Sequence edits in a minibinder against a plasmid stabilization protein

Target, a plasmid stabilization protein from Pseudomonadota (possibly one domain of it): MRVRLSRRAETDLIEITDFIALDNSERASEFEDGLLEHAHKIAQAPLGYVERPELKKGIRSCAHGAYVIFFTIDDQGVRIERILHGARDLGSSRDSVAPRTSDAELL

Starting binder: EEEYYSLLMIIRLMSRFRNKLLKAFKDAKSRKEKREALRELRDNGEFFLDDFEDEIKSDEAREFFLRILNRMYDIFEDLIKKRKR

Structure prediction before any mutation:
């Protein structure tokens, strides 16, 4: 199963990695490598990830460090819809990066 | 068409272009030289994609990746304005 990025997720990835790379380009590469590895794991069993229908129809989520990967599944594979920072983007509490219902507007 | 947009290919292109942006930004000695170096990278985006000609074989794929490069350039400029470098 293949993994693609939505246009919004492309921007998310660029913003994350460019921000990291201005401080440390090696850490930006580590983020990219980690994302590729995690995306591959998602694609092996995408139906095993929690659904969040209250946020968006068909959306699933998976924690990735301080970020949350939001994705959907279609006949072409996995499509990453957003990559959002739990504390900065999602308004999550410091004890969780889990999305809240108000986060639906980000999707 | 979705084959051209795989996550792996996007990351490879992003990583290599970002390294050129950082190098050009850090090697330039003045604000004027930084501006000129970054502008040259934007203007030469199509030339950069020639290094990927084995992977990018359609006009549609080239337009997609040119959009990614232009987006990277815009975001990079915004970030360096915030950092005053």
């Amino acid at each position: 199963m293949r993994v693609r990025l939505s246009r919004r997720a492309e921007t998310d990835l660029i913003e994350i990695t460019d921000f990291i790379a201005l401080d440390n380009s090696e850490r930006a590469s580590e983020f990219e490598d980690g994302l590729l590895e995690h995306a591959h794991k998602i694609a092996q069993a995408p139906l095993g990830y929690v659904e969040r229908p209250e946020l968006k129809k068909g959306i699933r989520s998976c924690a990735h460090g301080a970020y949350v990967i939001f994705f959907t599944i279609d006949d072409q594979g996995v499509r990453i819809e957003r990559i959002l920072h739990g504390a900065r983007d999602l308004g999550s509490s410091r004890d969780s990066v889990a999305p809240r219902t108000s986060d639906a507007e980000l999707l | 068409e979705e084959e051209y947009y795989s996550l792996l290919m996007i990351i490879r292109l992003m990583s290599r272009f970002r390294n050129k942006l950082l190098k050009a930004f850090k090697d330039a000695k003045s604000r004027k030289e930084k501006r000129e170096a970054l502008r040259e990278l934007r203007d030469n985006g199509e030339f950069f994609l020639d290094d990927f000609e084995d992977e990018i074989k359609s006009d549609e794929a080239r337009e997609f990746f040119l959009r990614i490069l232009n987006r990277m350039y815009d975001i990079f400029e915004d970030l360096i304005k915030k950092r005053k470098r």

All structures and outcomes here came from computational prediction rather than measurement, and may not reflect real binding.

Mutant 1. The edits were E2->W, L8->I, R18->H and I68->H. Binder E2 had no steady contact, L8 lay against target L36, and I68 against target E10. Binder R18 touched target T17 and A21 and formed salt bridges with D18 and E32. The predicted binding verdict was strongly unfavorable. W2 stayed free, I8 only grazed target L36, and H68 hydrogen-bonded to target E10, which lost its salt bridge to binder R67. H18 made hydrogen bonds in place of the arginine's salt bridges. Weaker charge pairing may have contributed, though no edit was isolated.

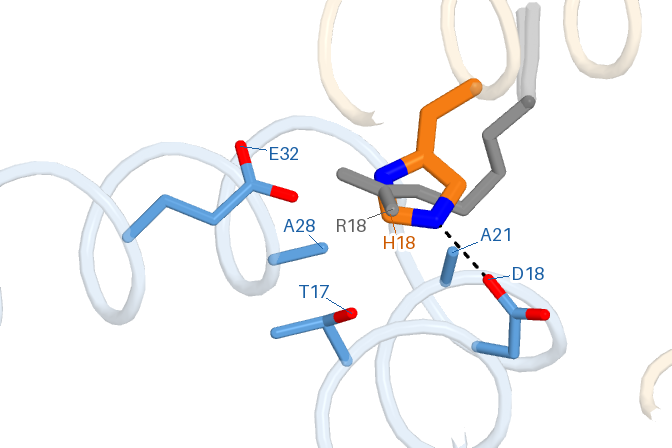
R18->H beside target T17, D18, A21, A28 and E32, with the old side chain gray, the new one orange and target residues blue. Only one of the repeated predictions is pictured each time, with dashes for its possible hydrogen bonds; the text counts only contacts that most of the models share.

Mutant 2. The edit M72->Y replaced a methionine in binder helix 3 that rested on target I14. Binding dropped sharply, per the model. The complex could not be placed with confidence, so the new contacts were unknown. A rigid ring may have been too bulky for space that a flexible chain had filled.

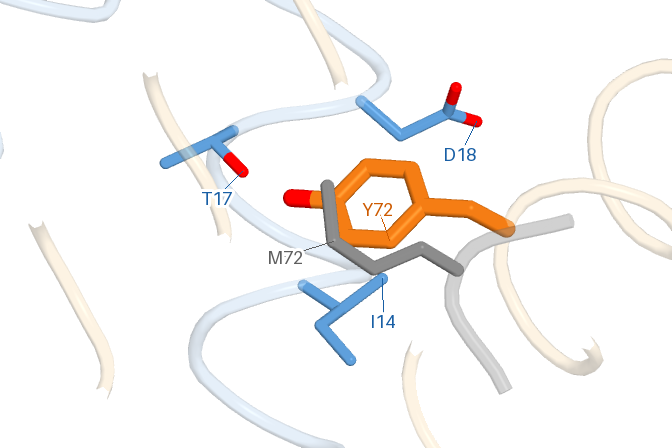
M72->Y with target I14, T17 and D18.

Mutant 3. The edit M14->W changed a residue in binder helix 1 that packed against target L13 and I14. Predicted affinity fell far below that of the best design so far. No reliable binding arrangement emerged, suggesting that this hydrophobic patch lacked room for tryptophan.

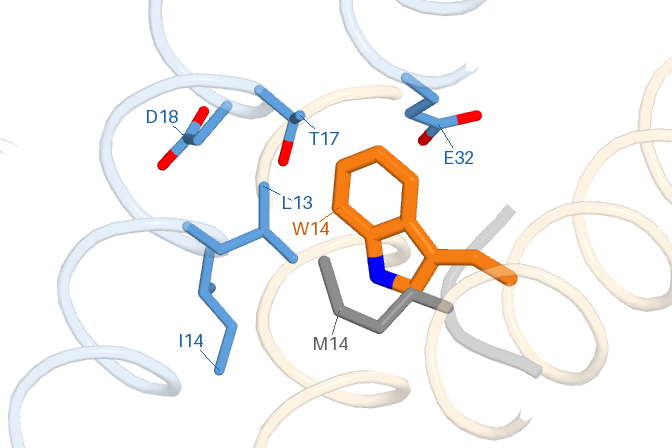
M14->W with target L13, I14, T17, D18 and E32.

Mutant 4. The edits were E2->D, L7->I, I10->V and R83->A. Binder E2 was free, L7 touched target L5 and L36, and I10 touched target L5. Binder R83 lay against target L22 and paired with D23. The computed verdict on binding was heavily unfavorable. None of the new residues held a steady contact, and binder M14 lost target L13. Shorter or differently branched side chains probably loosened both ends of the interface.

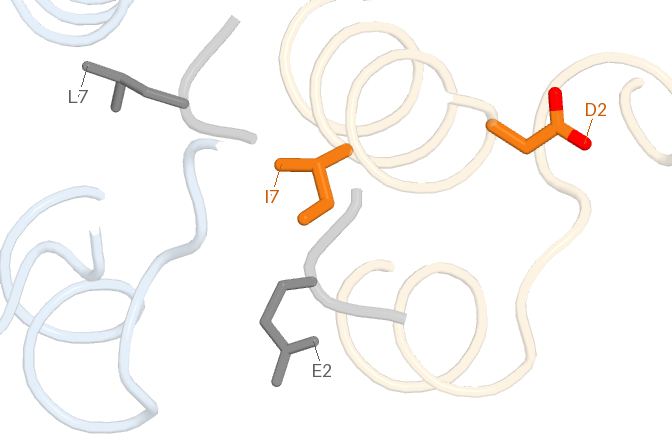
L7->I and E2->D, with the old binder laid onto the new pose and no target residue near enough to draw.

Mutant 5. The edits F64->L, R71->S, M72->L and L79->I all lay in binder helix 3. F64 touched target E10, R71 and M72 touched target I14, and R71 also hydrogen-bonded to target T11. Binder L79 covered target D18, F19 and L22. Modelled binding dropped steeply. The binder shifted, leaving L64 and S71 with only glancing contacts, L72 against target D18, and I79 against target L22 alone. Thinner packing along the helix was a plausible cause, but could not be traced to one edit.

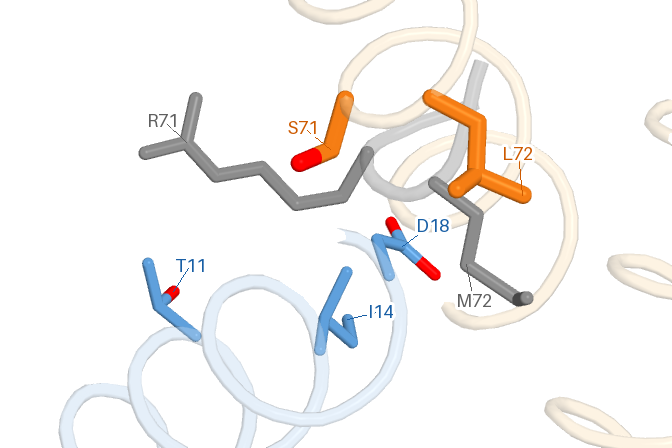
R71->S and M72->L with target T11, I14 and D18.

Mutant 6. The edit D78->K reversed a charge in binder helix 3, at a position with no steady target contact. Predicted affinity increased, and this mutant became the best design so far. K78 made no steady contact either, so contacts did not explain the gain. A positive charge may have suited the acidic target surface at longer range.

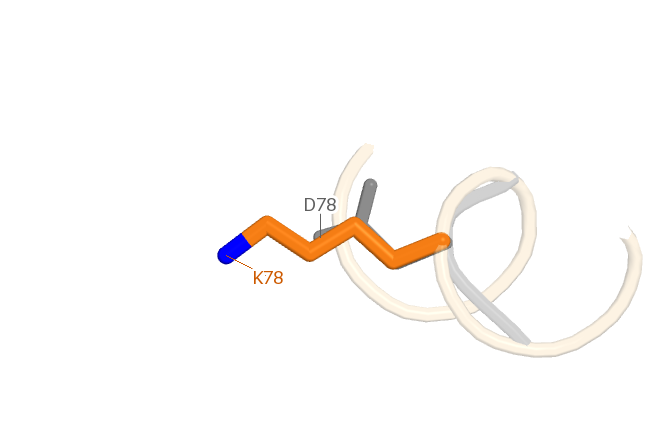
D78->K, with no target residue near enough to draw.

Mutant 7. The edits M14->L, S15->R, R35->K and M72->Q were added to the K78 design. Binder M14 touched target L13 and I14, S15 grazed target E32, and M72 rested on target I14. R35, in binder helix 2, had no steady contact. The predicted verdict was favorable, and all four edits were carried forward in the new best design so far. L14 and Q72 kept their predecessors' packing, while K35 stayed free. R15 formed salt bridges with target E32 and D33, lay against S29 and hydrogen-bonded to its backbone. A long cation reaching this acidic patch was the likeliest benefit, although it was never tested alone.

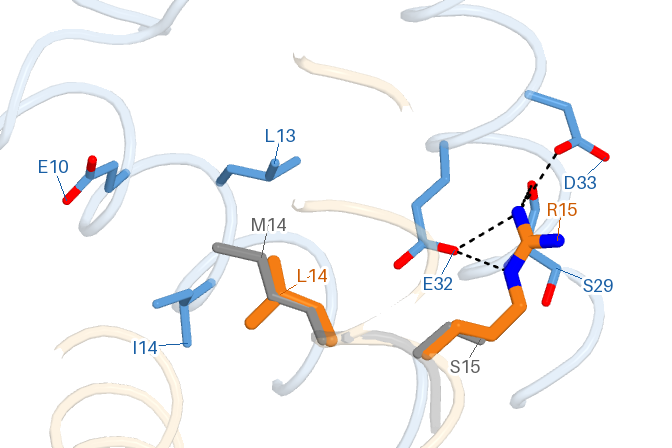
M14->L and S15->R with target E10, L13, I14, S29, E32 and D33.

Mutant 8. The edit R71->E changed a binder residue that hydrogen-bonded to target T11 and touched I14. Binding held about steady, per the model, and the edit was not kept. E71 preserved both interactions, although its charge sat near the like charge of target E10. Reach and hydrogen bonding seemed to matter more here than the sign of the charge.

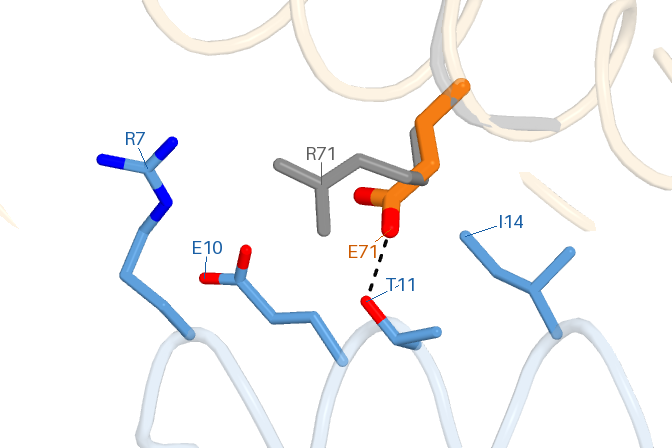
R71->E with target R7, E10, T11 and I14.

Mutant 9. The edits were L8->F, L22->Y, L79->A and R83->N. Binder L8 touched target L36, and binder L22 touched target A21 and L22. Binder L79 covered target D18, F19 and L22, with binder R83 also against that leucine. Expected affinity decreased greatly relative to the best design so far. F8 still reached target L36, but Y22 and N83 had no steady contact and A79 only brushed target L22. Together, the edits probably dismantled the hydrophobic cluster around that residue.

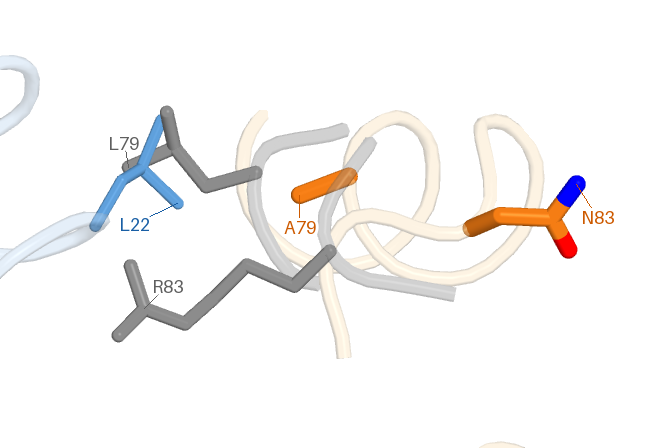
L79->A and R83->N with target L22, the old binder laid onto the new pose.

Mutant 10. The edit E3->Y lay in the binder's N-terminal loop, where E3 no longer held a steady target contact. The predicted verdict was neutral, and the edit was set aside. Y3 also found no partner, consistent with an exposed position that contributed little.

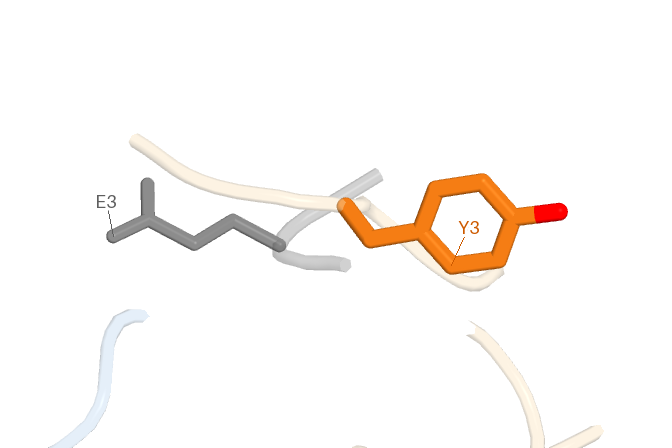
E3->Y, with the old binder laid onto the new pose and no target residue near enough to draw.

Mutant 11. The edit L79->P replaced the helix 3 leucine that covered target D18, F19 and L22. Binding fell sharply in the model. P79 had no steady contact, and binder L22 lost target A21 and L22, while the binder's N-terminal residues picked up contacts elsewhere. Proline lacks both leucine's reach and the backbone hydrogen that a helix needs, so it likely harmed packing and helix shape together.

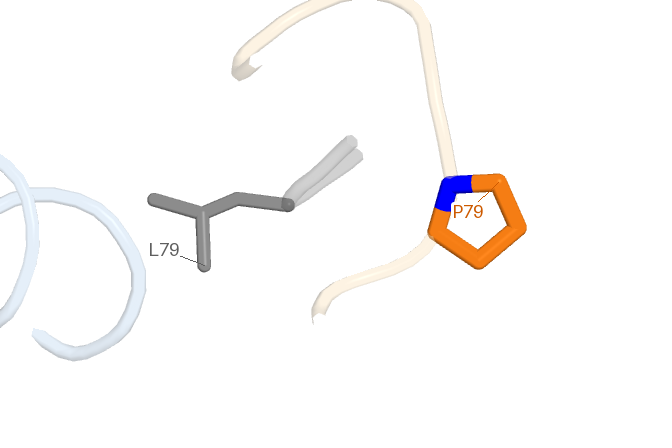
L79->P, with the old binder laid onto the new pose and no target residue near enough to draw.

Mutant 12. The edit I75->K changed a helix 3 residue seated against target T11, I14 and E15. Computed affinity was far lower than for the best design so far. The binder moved, K75 only skimmed target D18, and binder R15, R18 and L22 lost packing contacts. Despite the acids nearby, this position appeared to need a nonpolar side chain against target I14 more than a positive charge.

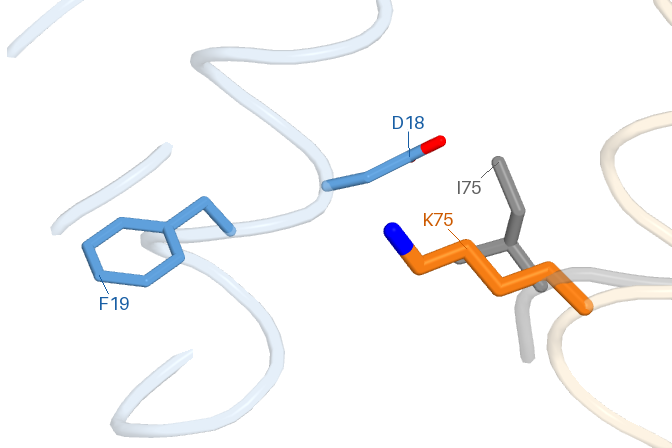
I75->K with target D18 and F19, the old binder laid onto the new pose.

Mutant 13. The edit E3->D shortened the binder's loop glutamate, which had no steady contact. The modelled verdict was neutral, and the best design so far stood. D3 formed a salt bridge with target R2, and binder L7 added packing against target V3. An exposed ion pair between flexible chain ends was probably worth little.

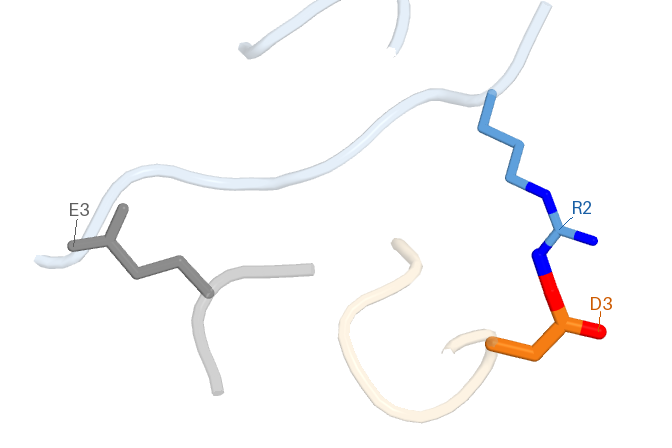
E3->D with target R2, the old binder laid onto the new pose.

Mutant 14. The edits were E3->S, Y5->W, R67->V and I68->L. Binder E3 was free, Y5 grazed target V3 and R4, and I68 touched target E10. Binder R67 paired with target E10 but also lay against the like-charged R7. Predicted binding stayed about level, and the edits were not adopted. S3 brushed target R4, W5 and V67 had no steady contact, and L68 still packed on target E10. Binder R71 took over the salt bridge to E10, which may have offset the loss of R67.

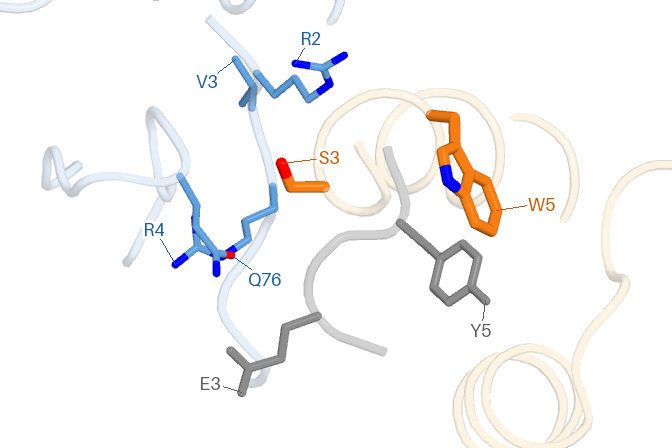
E3->S and Y5->W with target R2, V3, R4 and Q76, the old binder laid onto the new pose.

Mutant 15. The edits were Y4->L, L14->V, Q72->H and I80->V. Binder Y4 grazed target R2 and R4, L14 touched target L13 and I14, Q72 touched target I14, and I80 touched target L22. Predicted affinity dropped well below that of the best design so far. L4 and V80 held no steady contact, and V14 no longer reached target L13. H72 kept target I14 and hydrogen-bonded to D18. The shorter valines may have left gaps, though their share of the loss was not separable.

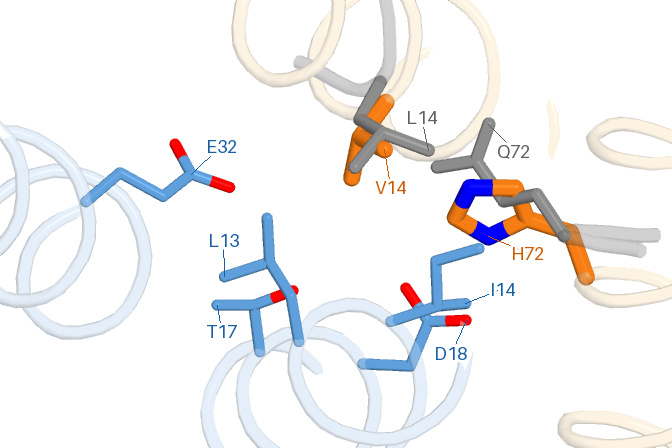
L14->V and Q72->H with target L13, I14, T17, D18 and E32.

Mutant 16. The edit L7->Y changed a helix 1 residue that packed against target L5, L35 and L36 and made a backbone hydrogen bond with target V3. The computed verdict was strongly unfavorable. Y7 touched target V3, L5, L36 and A39, but no longer reached L35 or made the backbone bond. Binder I68, Q72 and I75 also lost contacts, suggesting that the larger ring disturbed the seating of helix 3.

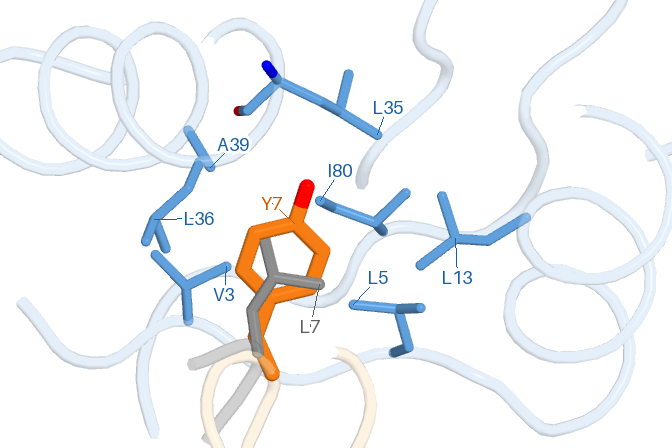
L7->Y with target V3, L5, L13, L35, L36, A39 and I80.

Mutant 17. The edit I68->Y replaced a helix 3 residue lying against target E10. Binding dropped markedly, per the model. The binder shifted, Y68 lay on target I14 instead, and binder R15 and R18 lost packing contacts. Since leucine had been tolerated here in mutant 14, the ring probably exceeded the available space.

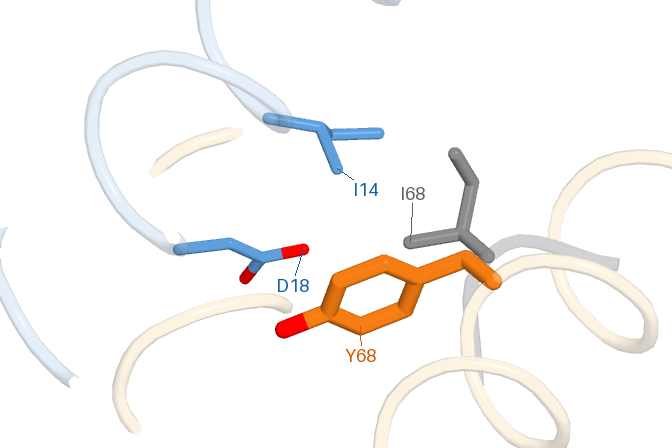
I68->Y with target I14 and D18, the old binder laid onto the new pose.

The best design overall was mutant 7, carrying M14->L, S15->R, R35->K, M72->Q and D78->K. It was predicted to bind far better than the starting binder, with a confidently modelled interface.

Final binder: EEEYYSLLMIIRLLRRFRNKLLKAFKDAKSRKEKKEALRELRDNGEFFLDDFEDEIKSDEAREFFLRILNRQYDIFEKLIKKRKR

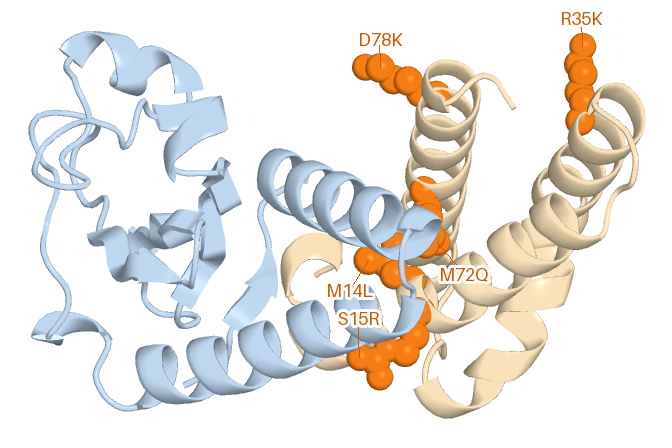
The final complex, with the target pale blue, the binder pale orange and side chains that differ from the start as orange spheres.

The predictions favored medium-sized aliphatic side chains along binder helices 1 and 3. Binder L7, L8, I10 and I11 covered the patch around target L5 and L36, L14 and I75 met target I14, and isoleucine or leucine at 68 lay against target E10. Binder L22, F76, L79 and I80 gathered around target L22. The favored design also placed arginines at 15 and 18 against the acidic patch at target E32, a flexible glutamine at 72, and lysine at 78 outside the direct interface. Binder position 3 tolerated varied side chains, and 71 accepted either charge on a long chain.

The predictions disfavored bulky aromatics at binder positions 7, 14, 68 and 72, lysine at 75 and proline at 79. Combined edits that shortened the hydrophobic contact residues also fared poorly.